Engineer: The target is a KTSC domain-containing protein from Lacticaseibacillus: MLTMIEQQTRNDVQISIDDSTFITVVPSAVYNLEVWEYVDGSRPHRMGRMDYKFNRDSFAGFIYRLFPGVDFVKIHDLQKQINPFFDFEV

The starting antibody Fv, numbered sequentially along its heavy (HC) and light (LC) chains, is: VH: EVQLVQSGAEVKKPGSSVKVSCKASGGSLRSFGVSWVRQAPGQGLEWMGGIIPKYGTINYAQKFQGRVTITADESTSTAYMELSSLRSEDTAVYYCARTGPFDPGFLISWGQGTLVTVSS VL: NFMLTQPHSVSESPGKTVTISCTRSSGSIGDVPVYWYQQRPGSAPTTVIYRNKYRLSGVPDRFSGSIDSSSNSASLTISGLKTEDEADYYCQSYDVSLRELVFGGGTKLTVL

A model of the two together, with the target as the first chain:
């Protein structure tokens, strides 16, 4: 379908976490998930990256290291937005 | 970028309450949180509490638990901090600051401050 | 639960370099990001360094932040000091268990 064909042809997909942070997803890359921060016109910087495709069970720990004290519900909701791009169940 | 504008200075009597407002422009309160920090004359910065409206999260510093109430009105993009049972040592400049919903420890930008003077 | 300790004051001549320390009393300085704020007399604080080392937009590149795990401290370094840098500087971190922000006591920087 259009969504699968579009995902197959895109170089990256951007998912906003909040108004200053976002995730890029490039399923074909070795480090296929990156977290970026962009604050008030500052140059974006990469907070971290991971091989989500093969290490998704480590996602919660990965996010926790970037955002200490973040609520588990927020991590879970974010993961639901990411999983479709890797053909994982939500 | 988000700008925070606070209500004007207030003079209050001991035992009363004060409610300081913090209006955001350039962004929605659903996109960030608001922290409240005060500074007594000649003293350092002291965190009071914060709110993250998107997730319904409110946290208060233990020192102020029971005396501080932090709320937000998303329709007016305004956060409020109310401090009750005022004492002379509550005389301070009260700041609001924008924070991220995933990172409440990051105070990204600050309001101009509101002087609250508590005197008889 | 933890405190952040800063020197009460530091001073240095224009053009020189100053480092302001921020020592964490318990737990590791590296476990939670450190932030730095500048407050000029009579003004609201402004954020200068976030997440240990990144400058907010408009902050000169002579401002830098770092973490040192061996001394359990963060540092704000200002090179090429200018008289406009004279201000109070605060470090801040987050106590995850209490869900509270923790500020250092502040450091008055004098540029002579």

Analyst: Every structure and effect on binding here is a model's prediction, with nothing measured.

Engineer: True or false: HC Gly100 to Asn costs the antibody some binding.

Analyst: False; it is predicted to gain binding. In CDR-H3, glycine only grazes the target's Asp18. Asparagine rests against that residue and hydrogen-bonds to target Ser20, while HC Phe102 gains a backbone hydrogen bond to Asp18. A small, neutral amide seems to suit this polar loop. This design becomes the incumbent, on which further changes build.

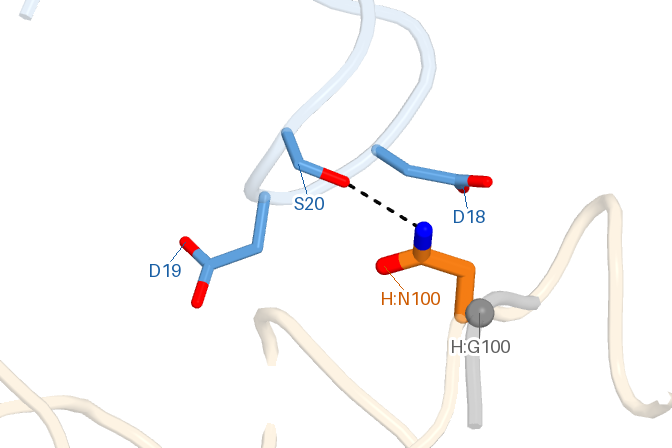
HC Gly100 to Asn, with the old residue gray, the new one orange, and target Asp18, Asp19 and Ser20 blue. Here and below, any dashes link polar atoms that lie close in one sampled model; the discussion ignores those that don't recur across predictions.

Engineer: Is binding better after LC Asp31 to Ile, or not?

Analyst: Not; it is predicted to be far worse. This CDR-L1 aspartate only brushes the target's Pro68, yet with isoleucine the complex has no reliable arrangement. So faint a contact doesn't explain the loss. Aspartate stays.

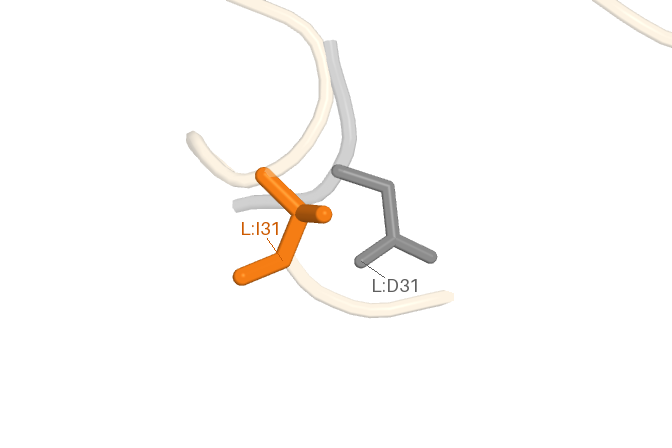
LC Asp31 to Ile, with no target residue near enough to draw.

Engineer: Can HC Pro101 to Ile out-bind the incumbent?

Analyst: Yes, by prediction it can. Proline lies against target Asp18; isoleucine keeps that contact, reaches target Lys74 and makes a backbone hydrogen bond to Asp18, while HC Phe102 loses its own. Unlike proline, isoleucine has a backbone NH to donate, which may help. Elsewhere, HC Tyr55 meets target Asp77, HC Thr57 hydrogen-bonds to Lys74, and HC Asp103 no longer sits near the like charge of target Glu37. The change is carried forward.

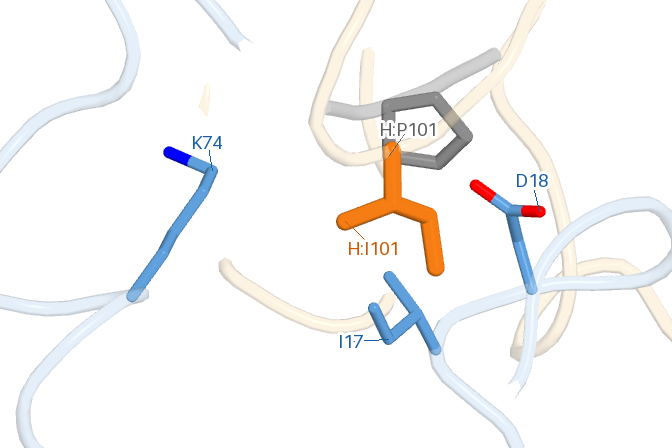
HC Pro101 to Ile beside target Ile17, Asp18 and Lys74.

Engineer: Compare LC Leu56 to Pro with the incumbent: which binds more tightly?

Analyst: The incumbent is expected to. This CDR-L2 leucine leans on target Val39, whereas proline only skims Val39 and Ser42. Next door, LC Ser57 loses its backbone hydrogen bond to target Ser42, and LC Tyr94 replaces LC Val96 against target Gly69. Leucine probably helps seat this edge of the interface, and it stays.

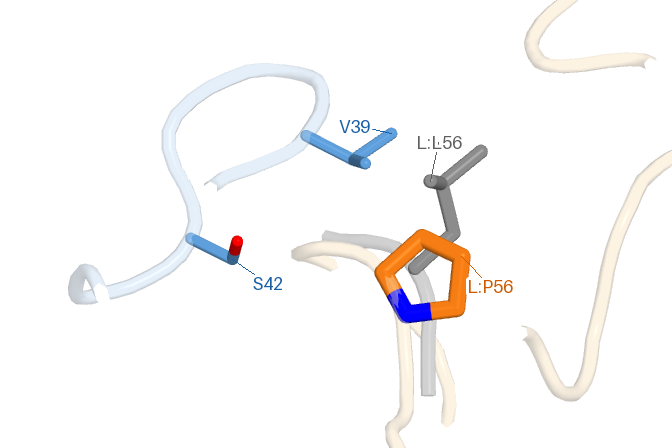
LC Leu56 to Pro near target Val39 and Ser42.

Engineer: True or false: HC Phe102 to Ala costs binding.

Analyst: True, and the computed loss is large. From CDR-H3, phenylalanine nestles among the target's Ile17, Ile63, Phe67, Val70, Lys74 and Leu78, a mostly hydrophobic pocket. Alanine keeps only Phe67, though it adds a backbone hydrogen bond to target Asp18. HC Thr57 switches from Lys74 to target Asp71, and HC Lys54 brings a like charge near Lys74. The emptied pocket is the likeliest cause, and the change is dropped.

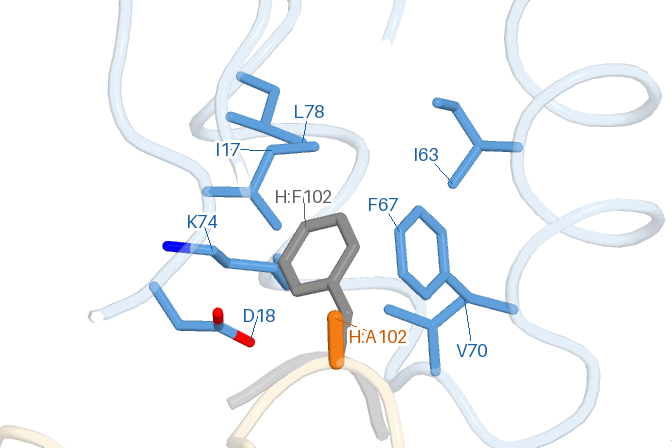
HC Phe102 to Ala among target Ile17, Ile63, Phe67, Val70, Lys74 and Leu78.

Engineer: Is binding better after HC Ser31 to Tyr together with HC Asn100 to Glu?

Analyst: No, it is modelled as much worse. In the incumbent, HC Ser31 bonds backbone to backbone with target Asp19, and HC Asn100 engages target Asp18 and Ser20. The new design can't be placed with confidence. Glutamate may be repelled by that acidic loop, or tyrosine may crowd it, but their effects can't be separated. Neither is kept.

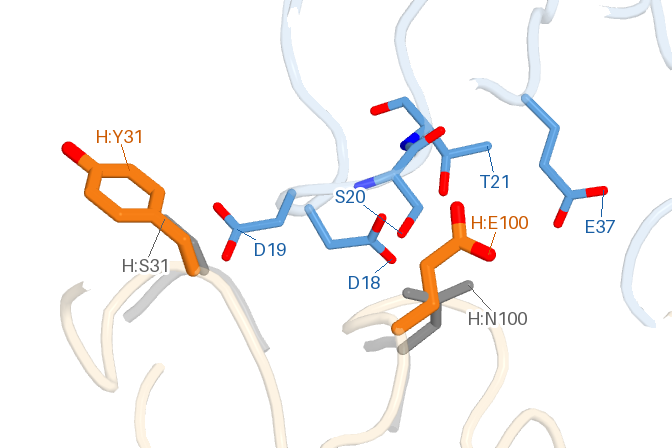
HC Ser31 to Tyr and HC Asn100 to Glu, overlaid on the incumbent's pose near target Asp18, Asp19 and Ser20.

Engineer: Can HC Ile101 to Tyr out-bind the incumbent?

Analyst: No, it falls far short in the prediction. Tyrosine makes backbone hydrogen bonds to target Asp18 and Lys74 but gives up isoleucine's packing against both, and HC Thr57 loses its bond to Lys74. A branched aliphatic side chain apparently fits here better than a long, flat ring. Isoleucine stays.

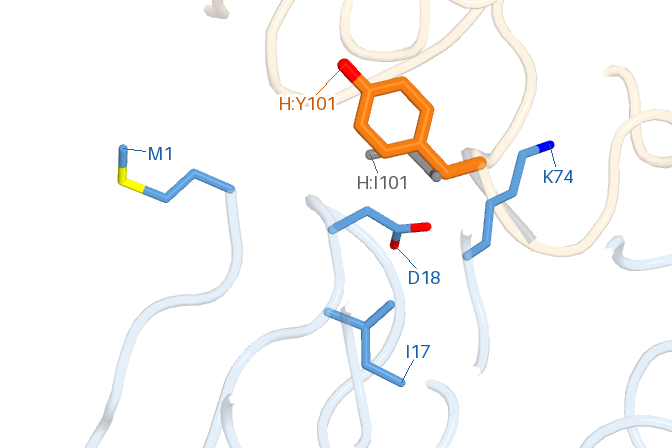
HC Ile101 to Tyr with target Met1, Ile17, Asp18 and Lys74.

Engineer: Which binds more tightly, the design with HC Phe106 to Leu or the incumbent?

Analyst: The incumbent, by a wide predicted margin. This CDR-H3 ring sits against target Val39, while leucine hardly reaches Val39 or Glu37. HC Ile108 picks up a contact with Val39, but that seems a poor substitute for the ring's broad face. Phenylalanine is retained.

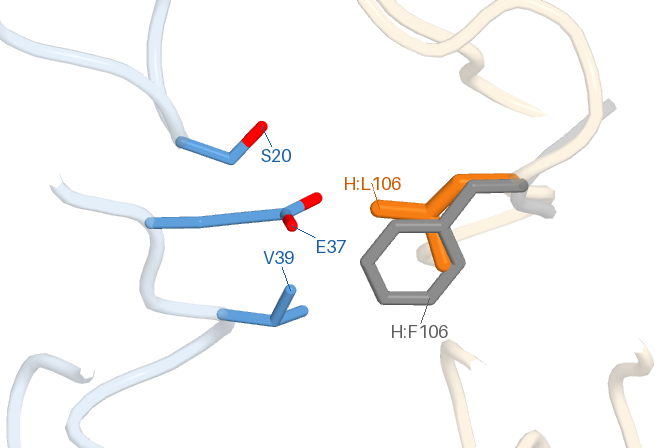
HC Phe106 to Leu near target Ser20, Glu37 and Val39.

Engineer: True or false: LC Tyr50 to Thr weakens binding.

Analyst: True, it is predicted to weaken greatly. Although a framework residue, this tyrosine lies across the target's Glu37, Val39 and His45. Threonine manages only a glancing touch of Glu37, and LC Ser57 loses its backbone bond to target Ser42. Threonine keeps a hydroxyl but is probably too short to cover this surface. The incumbent stands.

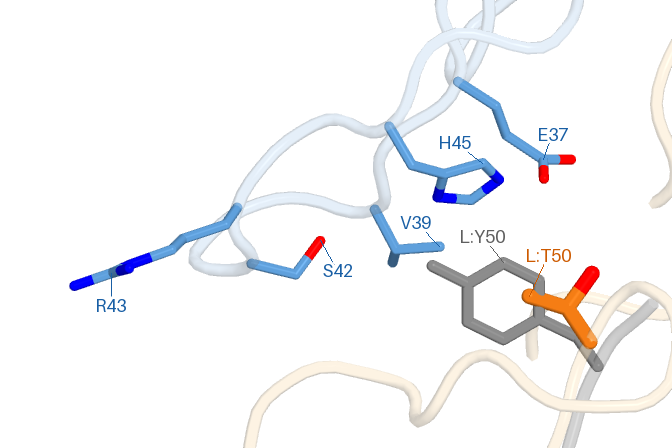
LC Tyr50 to Thr facing target Glu37, Val39, Ser42 and His45.

Engineer: Is binding better after LC Leu56 to Val, or not?

Analyst: Not; computed binding is worse. Valine loses leucine's hold on target Val39 and finds no lasting contact. As with proline, LC Tyr94 meets target Gly69 and the bond from LC Ser57 to target Ser42 disappears. Both replacements are nonpolar but shorter, suggesting that reach matters here. Leucine remains.

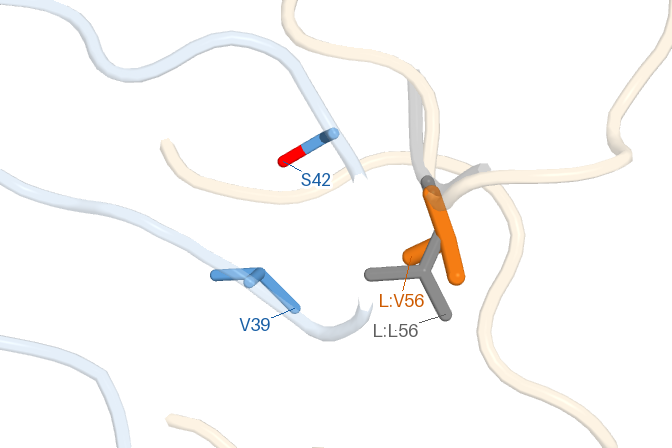
LC Leu56 to Val beside target Val39 and Ser42.

Engineer: Can HC Phe102 to Tyr out-bind the incumbent?

Analyst: No, it is expected to fall far short. Phenylalanine occupies the pocket around target Ile63, Phe67 and Leu78, but tyrosine yields no trustworthy binding geometry. The only addition is a hydroxyl, so the pocket plausibly lacks either room or a hydrogen-bond partner for it. The change is discarded.

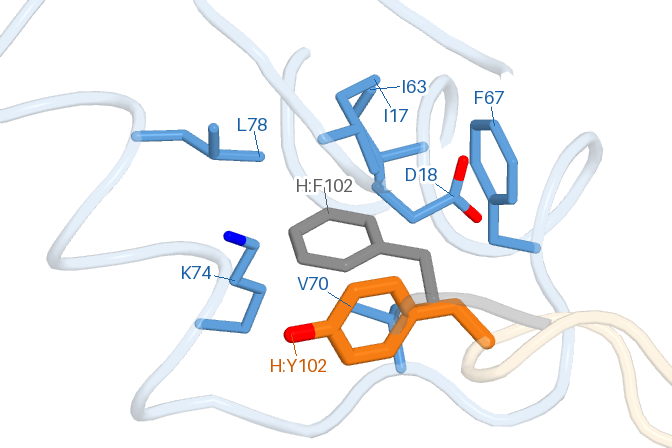
HC Phe102 to Tyr with target Ile17, Ile63, Phe67, Val70 and Leu78.

Engineer: Compare LC Arg51 to Leu with the incumbent: which binds more tightly?

Analyst: The incumbent, by far, in the prediction. This CDR-L2 arginine forms a salt bridge with target Glu37 and lies against target Met47. With leucine, the antibody's placement becomes uncertain. Losing both the charge and the length needed to meet Glu37 is a likely reason. Arginine stays.

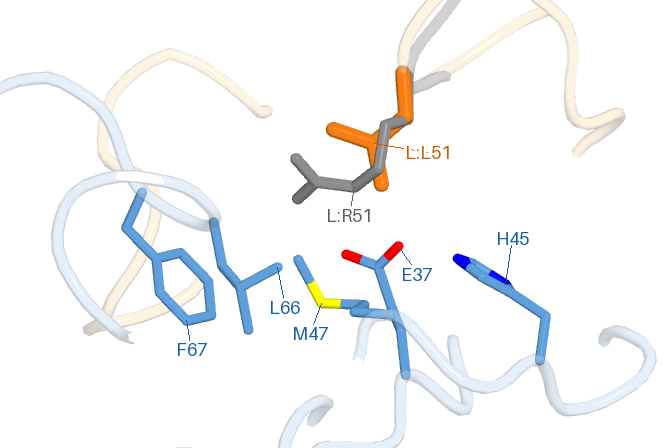
LC Arg51 to Leu, overlaid on the incumbent's pose near target Glu37, His45 and Met47.

Engineer: True or false: LC Tyr50 to Lys costs binding.

Analyst: True, with a large modelled loss. Lysine gains a salt bridge to target Glu37 and a hydrogen bond to the backbone of target Tyr38, and other LC contacts appear. But tyrosine's broad packing goes, HC Phe106 leaves target Val39, and HC Arg98 loses its salt bridge to target Asp40. New polar bonds apparently can't repay that disruption, so tyrosine is kept.

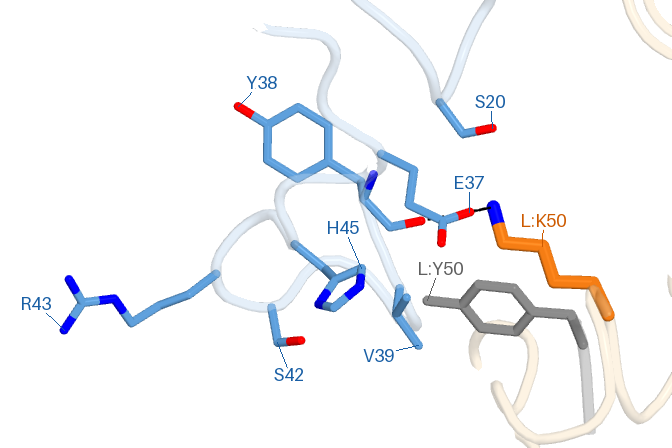
LC Tyr50 to Lys beside target Glu37, Tyr38, Val39 and His45.

Engineer: Is binding better after LC Arg51 to Tyr?

Analyst: No, the prediction is far worse. Where arginine engages target Glu37 and Met47, tyrosine gives no dependable complex. With both leucine and tyrosine faring badly, bulk seems unable to replace the charge pairing. The incumbent holds.

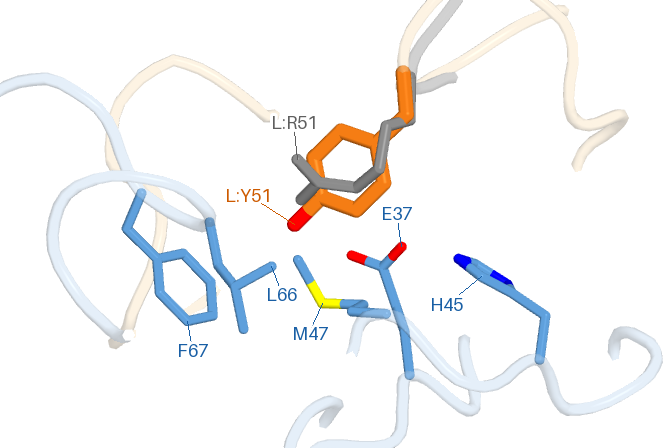
LC Arg51 to Tyr, overlaid on the incumbent's pose near target Glu37, Met47 and Leu66.

Engineer: Can HC Phe106 to Trp out-bind the incumbent?

Analyst: No, its computed binding falls far short. Tryptophan retains phenylalanine's contact with target Val39 and adds target Glu37, so the contacts don't account for the result. Since the smaller leucine also loses, the site may demand a particular shape. Phenylalanine stays.

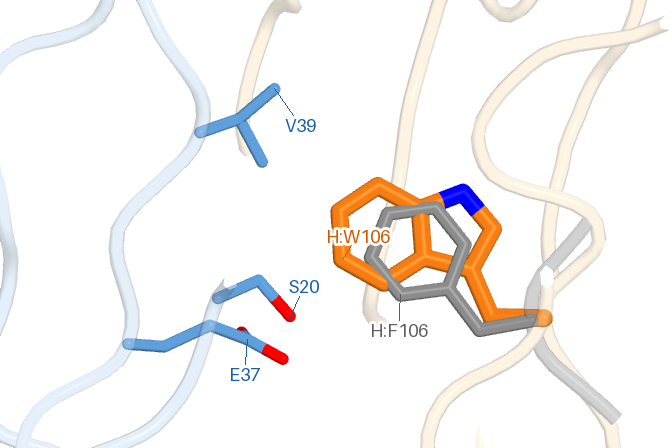
HC Phe106 to Trp near target Ser20, Glu37 and Val39.

Engineer: Between HC Phe102 to Ile and the incumbent, which binds more tightly?

Analyst: The incumbent is predicted to, by a long way. Isoleucine still touches target Ile17, Phe67 and Val70 and adds a backbone bond to Asp18, but it misses Ile63, Lys74 and Leu78. HC Thr57 also loses its bond to Lys74. Hydrophobicity alone looks insufficient without the ring's reach across the pocket. The change is set aside.

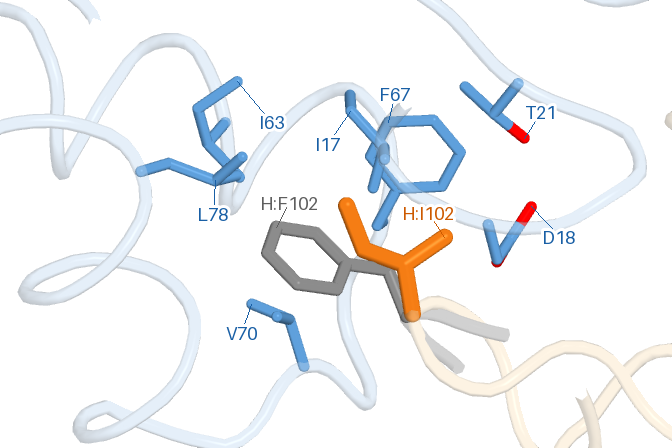
HC Phe102 to Ile among target Ile17, Ile63, Phe67, Val70 and Leu78.

Engineer: True or false: LC Val96 to Trp costs binding.

Analyst: False; predicted binding is about the same. At this CDR-L3 position, either side chain rests on the target's Pro68 and Gly69. The larger ring finds no new partner, which suggests there is room here but little to gain. The incumbent keeps valine.

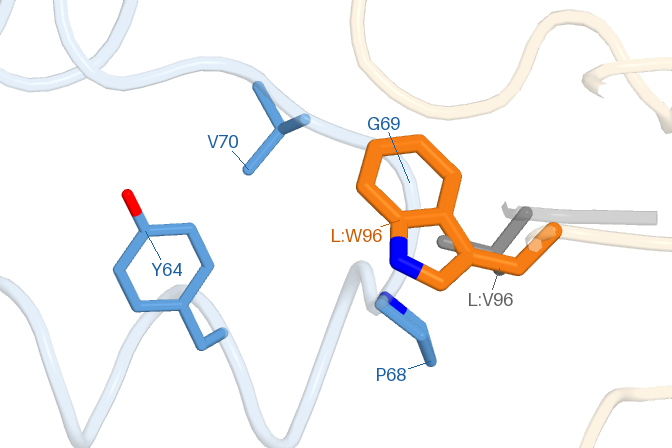
LC Val96 to Trp beside target Tyr64, Pro68, Gly69 and Val70.

Engineer: Is binding better after HC Ile52 to Asp together with HC Pro53 to Val, or not?

Analyst: Better, yes, as modelled. In CDR-H2, isoleucine scarcely meets target Lys74, whereas aspartate forms a salt bridge with it. Neither proline nor valine at HC 53 keeps a steady contact. HC Thr57 loses its bond to Lys74, but the backbone of HC Ile101 gains one, HC Asn100 bonds to target Asp18, and HC Phe32 settles against target Asp19. The salt bridge is a plausible cause, though replacing proline could reshape the loop, so neither change earns the credit alone. Both are carried forward.

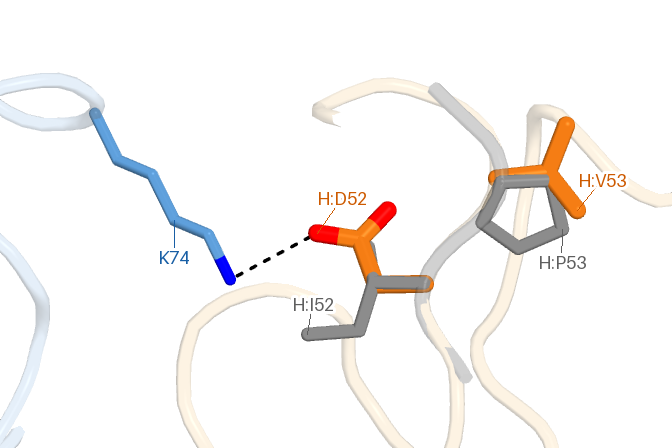
HC Ile52 to Asp and HC Pro53 to Val near target Lys74.

Engineer: Which design is best overall?

Analyst: The one combining HC Gly100 to Asn, Pro101 to Ile, Ile52 to Asp and Pro53 to Val, with the LC unchanged. It is predicted to bind far better than the start, and its interface is modelled with confidence.

Its sequence is: VH: EVQLVQSGAEVKKPGSSVKVSCKASGGSLRSFGVSWVRQAPGQGLEWMGGIDVKYGTINYAQKFQGRVTITADESTSTAYMELSSLRSEDTAVYYCARTNIFDPGFLISWGQGTLVTVSS VL: NFMLTQPHSVSESPGKTVTISCTRSSGSIGDVPVYWYQQRPGSAPTTVIYRNKYRLSGVPDRFSGSIDSSSNSASLTISGLKTEDEADYYCQSYDVSLRELVFGGGTKLTVL

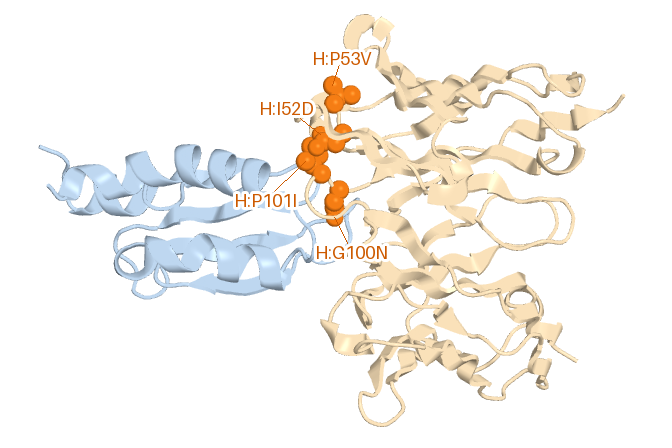
The whole final complex, with the target pale blue, the antibody pale orange, and side chains that differ from the start as orange spheres.

Engineer: What does this target want from a binder?

Analyst: The predictions favor phenylalanine at HC 102, filling the pocket of target Ile17, Ile63, Phe67, Val70, Lys74 and Leu78. Around target Val39 they favor HC Phe106, LC Tyr50 and LC Leu56, where shape and reach appear to matter as much as hydrophobicity.

They also favor complementary charges around those patches. LC Arg51 against target Glu37 has the clearest support. HC Asp52 meets target Lys74 but arrives in a paired change, and HC Arg98 bridges to target Asp19 and Asp40 but is never varied. By the target's Asp18 and Ser20, the preference is for a neutral amide at HC 100, then a branched hydrophobic residue with a free backbone NH at HC 101. LC 96 accepts valine or tryptophan.

The predictions argue against shrinking or hydroxylating HC Phe102, resizing HC Phe106, shortening LC Leu56, neutralizing LC Arg51, or trading the ring of LC Tyr50 away, even for a salt bridge. They also disfavor tyrosine at HC 101, glutamate at HC 100 combined with tyrosine at HC 31, and isoleucine at LC 31, despite that position's slight contact with the target.